# Editing a minibinder for DndE

The target is DndE, a bacterial DNA sulfur modification protein.

Target sequence: MIFRLRTSQKTMTIFTELQKKTNLKPFALSKIAIALSLKEDQDSLRFDTDTNGLDLNKQTITGKYDNLYKCLMEQHCGYHLTEEDYFPKYVKAHLDRGAVILHNEFRYAKDLISYLAGLEGAAI

Starting binder, the first current lead: NEEEEEDLIHMVLFKIIAKAVKKTPNGERAKELKKALEELLESAEKSKNTKFAKKIKKIREKIVKKISSGDENAFPEAVGEIEFEDLLAEL

Computed backbone of the complex, before any changes:
Amino acid sequence: MIFRLRTSQKTMTIFTELQKKTNLKPFALSKIAIALSLKEDQDSLRFDTDTNGLDLNKQTITGKYDNLYKCLMEQHCGYHLTEEDYFPKYVKAHLDRGAVILHNEFRYAKDLISYLAGLEGAAI
Amino acid sequence: NEEEEEDLIHMVLFKIIAKAVKKTPNGERAKELKKALEELLESAEKSKNTKFAKKIKKIREKIVKKISSGDENAFPEAVGEIEFEDLLAEL
């Protein structure tokens, strides 16, 4: 049973920078990054990012939201995920993609709260 | 601090699950999403930020009532009516 994953090197670099700018810790950044990846289409999800980054345990990444993330990832891909596919494979893919999204989009935002408030505003 | 980070995480997750709920109005996956949203709201209601927790409680009660109606469209509509700006004001 696998309880740890290694992020890409790029994810580690991004999280180091964001931690300095926002004071958010890896447990918060991981959860936000995965959520941002889930907003994007399944088509661009990559499973071949490197493993030269942070070594994180499952509790740090998903924590008490683990069932929620599995449910959302299954809805996102459209099929059931075995535990082996869900973690570390799909969680790492979303984490690494989400880190890049967060880095690129936060760069243009006034602050993190303002950025997150703009995500998927109310439908009109 | 960690309490404020958790409230922020709840906010982000509400936005994501709301989109998923709107895309999946019925079936077994919709039931799983509804249960997951209920659990998320319960977790958020335990926030030490009492104003935030009170607003979460009102949202949860409205959504639970809509689920009980059995109308397939009531749940996505109730989720779409959540005023995230109002929740954000408490953070």
């Amino acid at each position: 049973m696998i309880f740890r994953l290694r992020t890409s090197q790029k994810t580690m670099t991004i999280f180091t920078e964001l931690q300095k700018k926002t004071n958010l810790k890896p447990f918060a950044l991981s959860k936000i990054a995965i959520a941002l990846s889930l907003k994007e289409d399944q088509d661009s999800l990559r499973f071949d990012t490197d493993t030269n980054g942070l070594d994180l345990n499952k509790q740090t990444i998903t924590g008490k939201y683990d069932n929620l993330y599995k449910c959302l990832m299954e809805q996102h891909c459209g099929y059931h995920l075995t535990e082996e596919d869900y973690f570390p494979k799909y969680v790492k893919a979303h984490l690494d993609r989400g880190a890049v999204i967060l880095h690129n989009e936060f760069r243009y935002a006034k602050d993190l709260i303002s950025y997150l408030a703009g995500l998927e505003g109310a439908a009109i | 601090n960690e309490e404020e980070e958790e409230d922020l995480i709840h906010m982000v997750l509400f936005k994501i699950i709301a989109k998923a709920v709107k895309k999946t109005p019925n079936g077994e996956r919709a039931k799983e999403l509804k249960k997951a949203l209920e659990e998320l709201l319960e977790s958020a209601e335990k926030s030490k930020n009492t104003k935030f927790a009170k607003k979460i409680k009102k949202i949860r009660e409205k959504i639970v009532k809509k689920i009980s109606s059995g109308d397939e469209n009531a749940f996505p509509e109730a989720v779409g009516e959540i005023e995230f700006e109002d929740l954000l004001a408490e953070l």

No laboratory measurements stand behind what follows: the structures and the binding outcomes alike are computational predictions.

## E5->Y, R29->Y, L33->G

What happens when helix 1 of the binder takes a tyrosine at position 5, and helix 2 takes a tyrosine at 29 and a glycine at 33?

Prediction: this variant is a far poorer predicted binder than the current lead, which stays in place. E5 packs against the target's L24, F27 and A28, while Y5 keeps no steady contact. Y29 swaps the target's E74 for C71 and still reaches Q75. L33 covers the target's C71, but G33 only grazes L68, probably because glycine has no side chain to pack. The whole pose also shifts, so no single edit can be blamed.

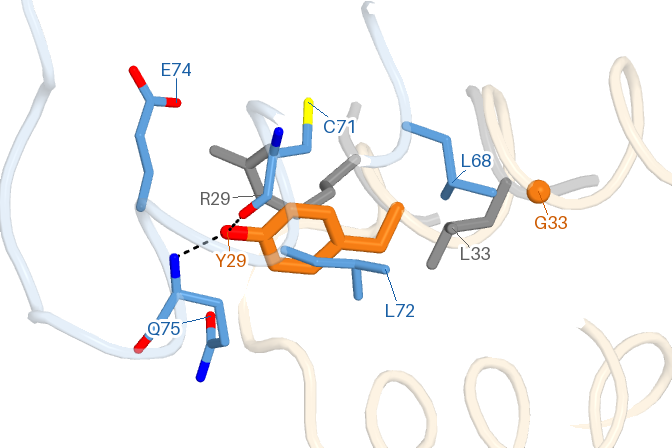
Close-up of R29->Y and L33->G, with the old side chains in gray, the new ones in orange and the target's L68, C71, L72, E74 and Q75 in blue; the old binder is laid onto the new pose. The close-ups each come from a single predicted structure, whose polar contacts are dashed; the text follows the consensus of the predictions, so the two can differ.

## E5->G, L13->K, R29->S

Can helix 1 carry a glycine at 5 and a lysine at 13 while helix 2 carries a serine at 29?

Prediction: the variant ranks far lower, and the lead is unchanged. In the lead, E5 lies on the target's L24, F27 and A28, L13 on Y65, L68 and Y69, and R29 on E74 and Q75. The model finds no reliable placement for the variant, so its new contacts cannot be read. One likely problem is K13, which puts a charge where leucine makes greasy contacts.

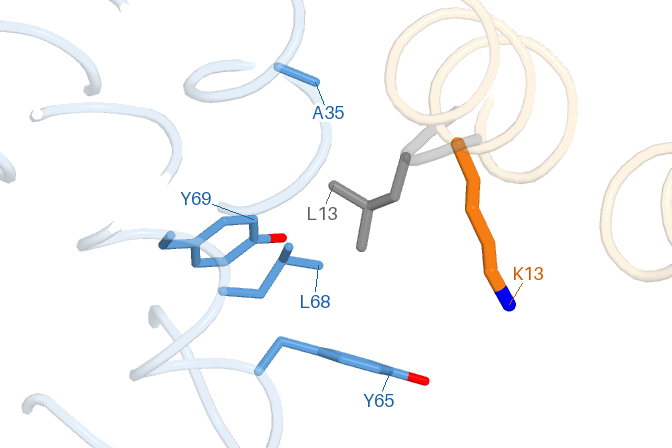
Close-up of L13->K with the target's A35, Y65, L68 and Y69.

## E6->Y, L8->W, S43->Q

How does the binder fare with two aromatic residues on helix 1, Y6 and W8, plus glutamine at 43 on helix 2?

Prediction: it comes out far behind the lead, which is kept. The edits replace E6, which forms a salt bridge with the target's K64, L8, which packs on L116, and S43, which hydrogen-bonds to K64. No trustworthy pose emerges. Tryptophan is much larger than leucine and may not fit at position 8, though the three edits cannot be separated.

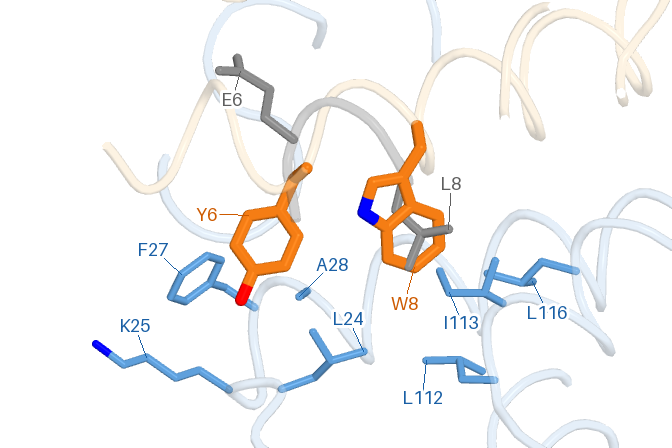
Close-up of E6->Y and L8->W with the target's L24, K25, F27, A28, L112, I113 and L116.

## E5->S, L8->I, K15->Q, L33->R

What do three edits on helix 1 and an arginine at 33 on helix 2 do together?

Prediction: predicted binding is weaker, though not drastically so, and the lead holds. S5 keeps only F27 of the three target residues E5 touches. I8 retains L116 and adds L112. K15 hydrogen-bonds to the target's backbone at A117 and L119, whereas Q15 merely skims that region, perhaps because glutamine is shorter. R33 gives up C71 for a hydrogen bond to Q75.

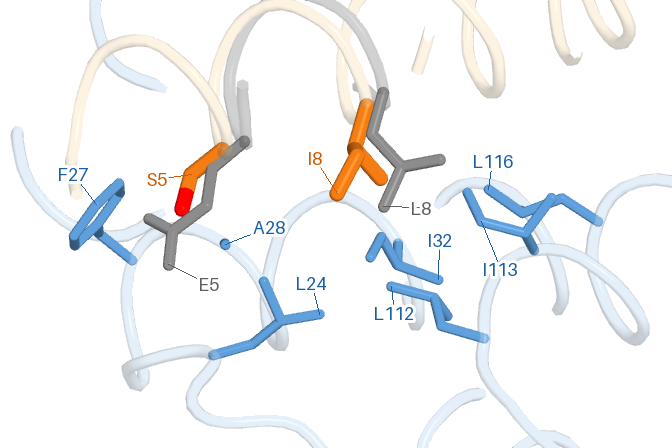
Close-up of E5->S and L8->I with the target's L24, F27, A28, I32, L112, I113 and L116.

## L8->I, I16->V, S43->L

What if I8 is tried again, now with valine at 16 on helix 1 and leucine at 43 on helix 2?

Prediction: this variant is a better predicted binder and becomes the current lead, carrying all three edits forward. I8 touches the target's L112 and I113 as well as L116. V16 keeps A35, K39 and L72 but loses L38. L43 trades a hydrogen bond to K64 for packing on Y65, where a greasy side chain plausibly suits the aromatic ring. I8 also appears in the weaker variant just before, so it does not guarantee a gain.

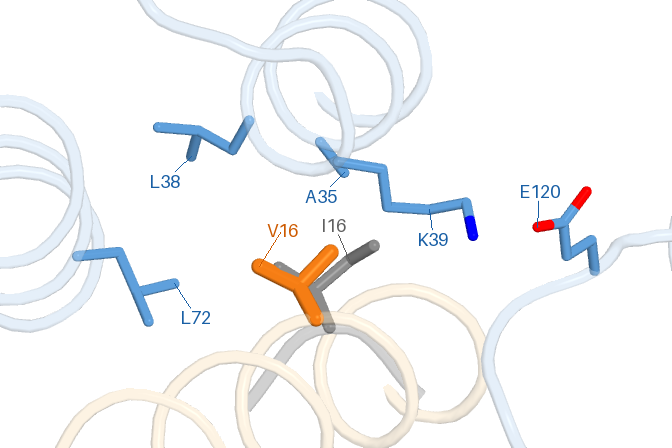
Close-up of I16->V with the target's A35, L38, K39, L72 and E120.

## E5->W, I8->M, I17->L

Does helix 1 accept tryptophan at 5, methionine at 8 and leucine at 17?

Prediction: the variant ranks lower than the lead, which remains. W5 holds on to the target's L24 but drops F27 and A28, possibly because its bulk is hard to place there. M8 loses L112 while keeping I113 and L116. L17 packs on L68 and L72 just as I17 does, so its contacts offer no explanation.

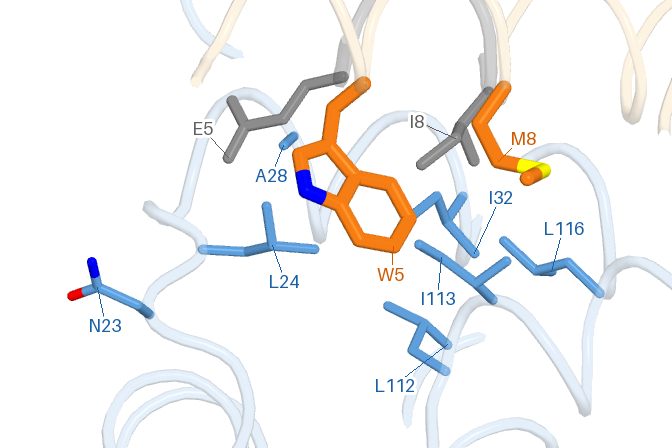
Close-up of E5->W and I8->M with the target's N23, L24, A28, I32, L112, I113 and L116.

## V21->I, K46->E, K48->E

What follows from changing helix 1 at 21, helix 2 at 46 and the loop at 48?

Prediction: the variant is level with the lead, which is retained. None of these positions has a steady target contact before or after the edits, which probably explains why even two charge reversals matter so little. Elsewhere, the binder's K22 lets go of the target's I124.

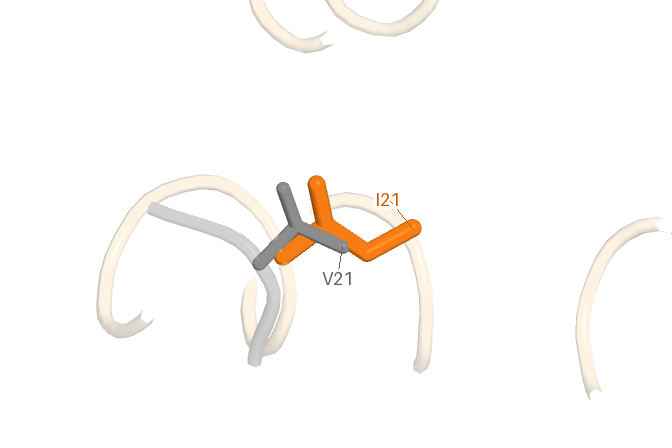
Close-up of V21->I, with no target residue near enough to be drawn.

## E2->D, E5->Q, E6->V, K19->I

Four edits now fall along helix 1: how do D2, Q5, V6 and I19 change the prediction?

Prediction: the variant comes out ahead and becomes the new lead, with all four edits kept. D2 stays on the target's F27 and adds a salt bridge with K25, a natural match of opposite charges. Q5 keeps L24, F27 and A28 and gains hydrogen bonds to the backbone of N23 and K25. V6 gives up the salt bridge with K64 for faint contact with F27 and Y65. I19 exchanges a hydrogen bond to K39's backbone for packing on K39 and G121. The separate contributions are unknown.

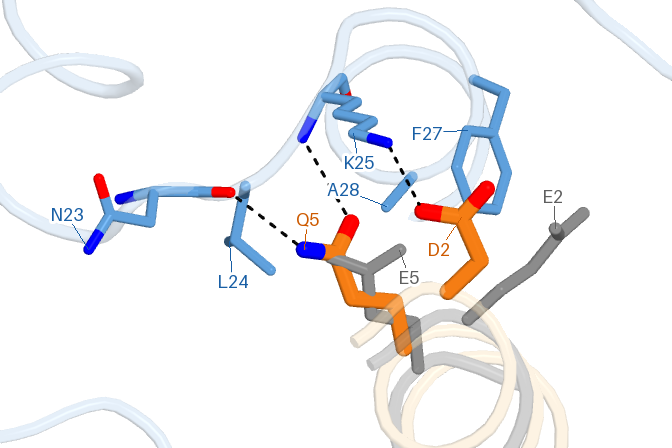
Close-up of E5->Q and E2->D with the target's N23, L24, K25, F27 and A28.

## D7->K, T24->S, K55->L

Can the lead absorb a lysine at 7 on helix 1, a serine at 24 in a loop and a leucine at 55 on helix 3?

Prediction: predicted binding is far weaker, so the lead does not change. Positions 7 and 55 have no steady target contact in either version, and S24 keeps T24's hydrogen bond to the target's Q75. Small contact shifts elsewhere do not account for so large a drop.

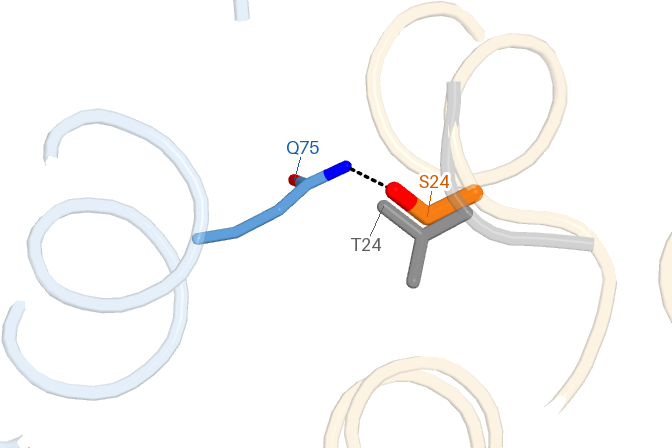
Close-up of T24->S with the target's Q75.

## D2->F, Q5->F, E32->L, L40->V

What becomes of the interface with phenylalanine at 2 and 5 on helix 1, and leucine at 32 and valine at 40 on helix 2?

Prediction: the variant ranks far lower, and the lead survives. F2 still packs on the target's F27 but loses K25, as expected when an acid gives way to an uncharged ring. F5 loses the backbone hydrogen bonds and F27. L32 removes a like charge near E74 yet only brushes C71, and V40 keeps L68 but not Y65.

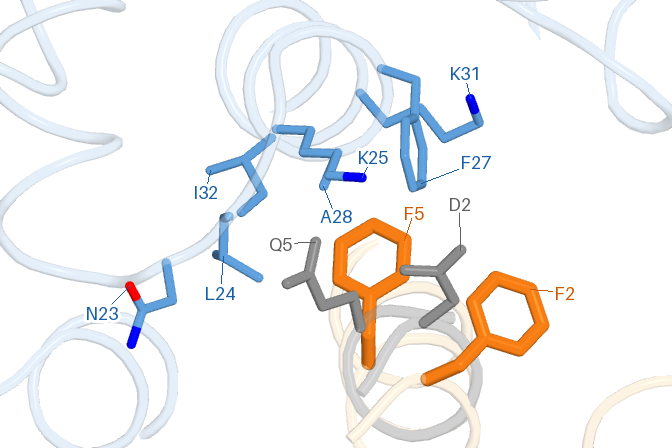
Close-up of Q5->F and D2->F with the target's N23, L24, K25, F27, A28, K31 and I32.

## I9->F, L13->M, L43->I, L91->A

Will other nonpolar side chains serve at 9 and 13 on helix 1, 43 on helix 2 and 91 in a loop?

Prediction: together they make a far poorer predicted binder, and none is adopted. F9 keeps the target's K31 and gains Y65 but loses F27 and A28. M13 swaps Y65 for A35, and I43 matches L43's contacts with K64 and Y65. A91 no longer reaches I113, probably because alanine is so small.

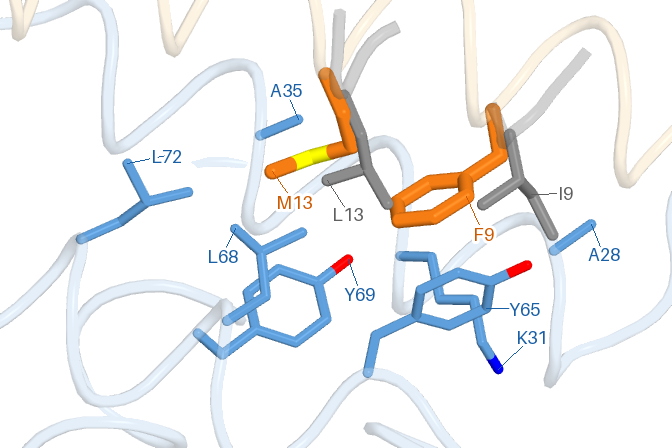
Close-up of I9->F and L13->M with the target's A28, K31, A35, Y65, L68, Y69 and L72.

## D2->L, L13->I, A20->G, L40->A

How does the design respond to L2, I13 and G20 on helix 1, with A40 on helix 2?

Prediction: it falls far behind, leaving the lead as it is. The lead has D2 paired with the target's K25, L13 on Y65, L68 and Y69, A20 on Q75, and L40 on Y65 and L68. The variant's pose is too uncertain to show what replaces these. A40 offers much less greasy surface than leucine, which may contribute.

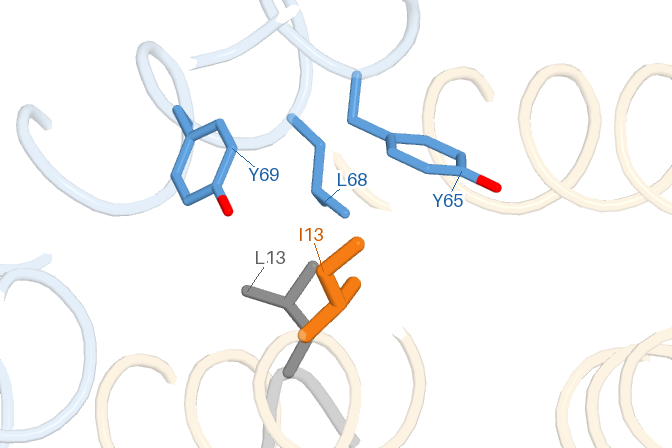
Close-up of L13->I with the target's Y65, L68 and Y69.

## I9->K, R29->S, L43->W

What if helix 1 gains a lysine at 9 while helix 2 gains a serine at 29 and a tryptophan at 43?

Prediction: this variant is a far weaker predicted binder, and the lead stands. I9 packs on the target's F27, A28 and K31, but K9 has no steady contact, perhaps because its positive charge is unwelcome near K31. S29 hydrogen-bonds to Q75 where R29 packs on it. W43 loses K64 and Y65, and the pose shifts, taking D2 away from K25 and F27.

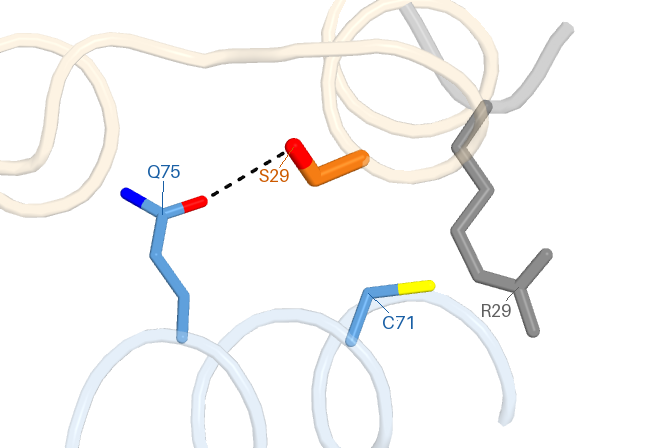
Close-up of R29->S with the target's C71 and Q75, the old binder laid onto the new pose.

## D2->Q, A20->G, K23->R

Three edits on helix 1 put glutamine at 2, glycine at 20 and arginine at 23: what is the result?

Prediction: the variant ranks far below the lead, which is not replaced. Q2 keeps the target's F27 but loses K25, consistent with its missing negative charge. G20 scarcely meets Q75, on which A20 packs. R23 moves from I124 to Q75.

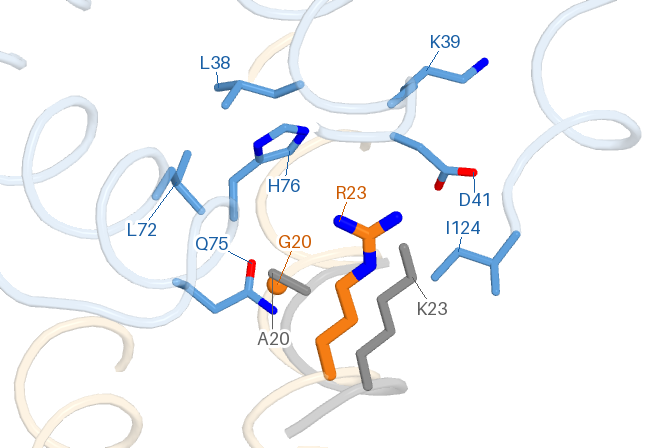
Close-up of K23->R and A20->G with the target's L38, K39, D41, L72, Q75, H76 and I124.

## D2->Q, L13->V, K23->S, A36->G

Does Q2 fare differently beside V13 and S23 on helix 1 and G36 on helix 2?

Prediction: no, predicted binding is again far weaker, and the lead is kept. Q2 once more loses the target's K25. V13 has only faint contact with L68 and Y69 and none with Y65, probably because valine is smaller than leucine. S23 hydrogen-bonds to Q75 and to I124's backbone, while G36 loses A36's packing on L68.

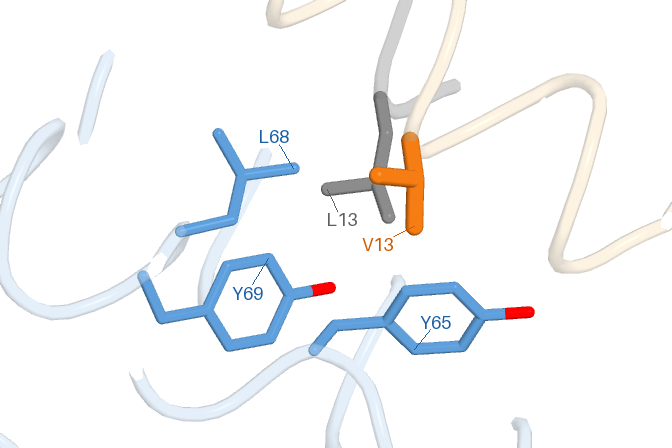
Close-up of L13->V with the target's Y65, L68 and Y69.

## I8->M, I17->F, I19->W, L40->V

Can larger side chains at 8, 17 and 19 on helix 1 work alongside a smaller one at 40 on helix 2?

Prediction: the combination comes out far behind, so the lead persists. M8 adds the target's L116 to L112, F17 adds L68 to L72, and W19 adds A122 to K39 and G121. V40 loses Y65 but keeps L68. The contacts do not explain the size of the drop, and they show that extra contact need not mean stronger predicted binding.

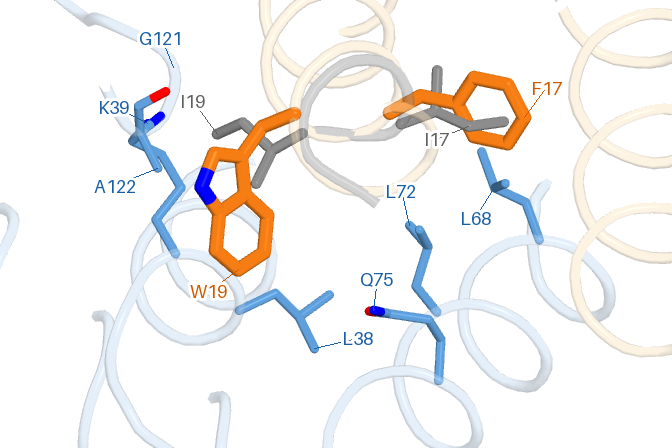
Close-up of I19->W and I17->F with the target's L38, K39, L68, L72, Q75, G121 and A122.

## Q5->L, V6->A, A20->G, R29->E

What do L5, A6 and G20 on helix 1 do in company with E29 on helix 2?

Prediction: they give a far poorer predicted binder, and the lead is untouched. Q5 hydrogen-bonds to the target's backbone at N23 and K25, which leucine's nonpolar side chain cannot do. V6 has only slight contact to lose, while A20 and R29 both pack on Q75. The model offers no dependable pose, so the new contacts stay unknown.

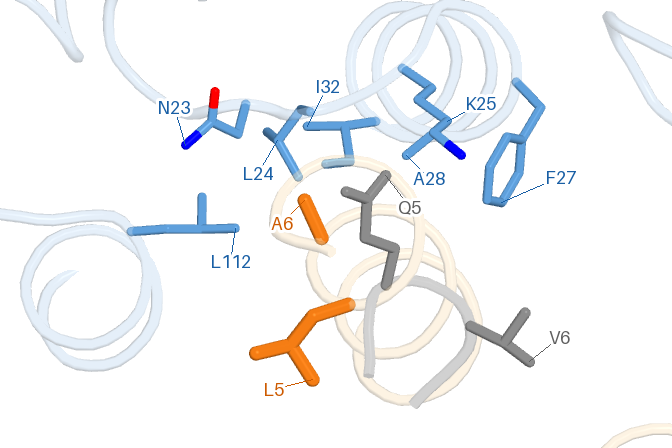
Close-up of Q5->L and V6->A with the target's N23, L24, K25, F27, A28, I32 and L112, the variant laid onto the earlier design's pose.

## D2->R, V6->K, I8->V, L33->H

How does the lead take R2, K6 and V8 on helix 1 and H33 on helix 2?

Prediction: the variant ranks far lower and is not carried forward. D2 pairs with the target's K25, so R2 would set like charges against each other, a plausible source of trouble. I8 packs on L112 and L33 on C71, but no reliable pose shows what their replacements do.

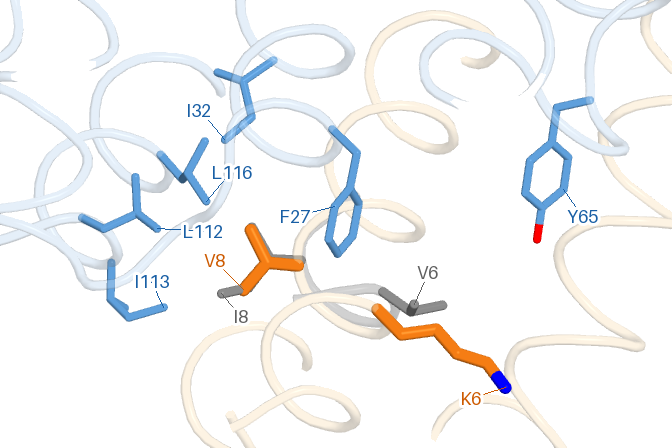
Close-up of I8->V and V6->K with the target's F27, I32, Y65, L112, I113 and L116.

## The overall best

Which design finishes in front? It is the lead set by D2, Q5, V6 and I19, which also carries I8, V16 and L43. Its predicted binding is far stronger than the starting design's.

Final binder: NDEEQVDIIHMVLFKVIAIAVKKTPNGERAKELKKALEELLELAEKSKNTKFAKKIKKIREKIVKKISSGDENAFPEAVGEIEFEDLLAEL

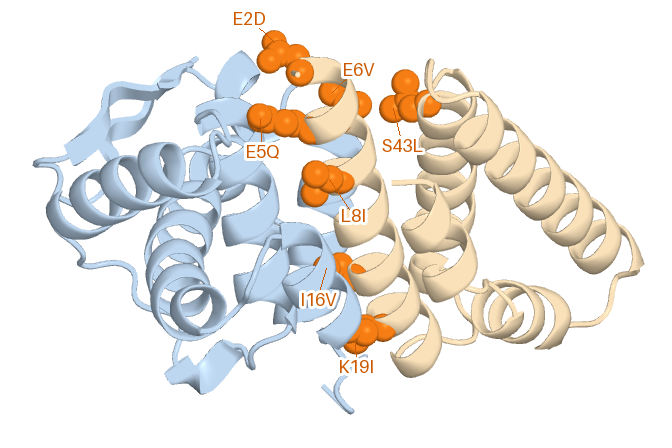
The whole final complex, with the target in pale blue, the binder in pale orange and the side chains that differ from the start as orange spheres.

## What this target wants from a binder

Which positions carry the interface? Mostly helix 1, supported by helix 2. At its start, the predictions favor an acid at 2 facing the target's K25, and a glutamine at 5 that both packs and hydrogen-bonds to the backbone. Aromatic, small or purely greasy replacements at 5 appear only in weaker variants.

What belongs in the middle? Medium-sized greasy side chains: isoleucine at 8, 9 and 17, leucine at 13, and valine at 16. Every replacement tried at 9 and 13 sits in a far weaker variant. Lysine at 15 is worth keeping for its hydrogen bond to the target's backbone near L119, and isoleucine at 19 suits K39 and G121.

What should helix 2 offer? Leucine at 33, 40 and 43, to cover C71, L68 and Y65, with arginine at 29 and alanine at 36 left alone. E32 remains a possible weak spot beside the target's E74, since its one replacement came with other edits.

What is best avoided? The predictions disfavor positive charge at 2, 9 or 13, glycine at contact positions, and bulk added merely to gain contacts. Nearly all these edits were tested in groups, so each lesson is a lead to test singly, not a settled rule.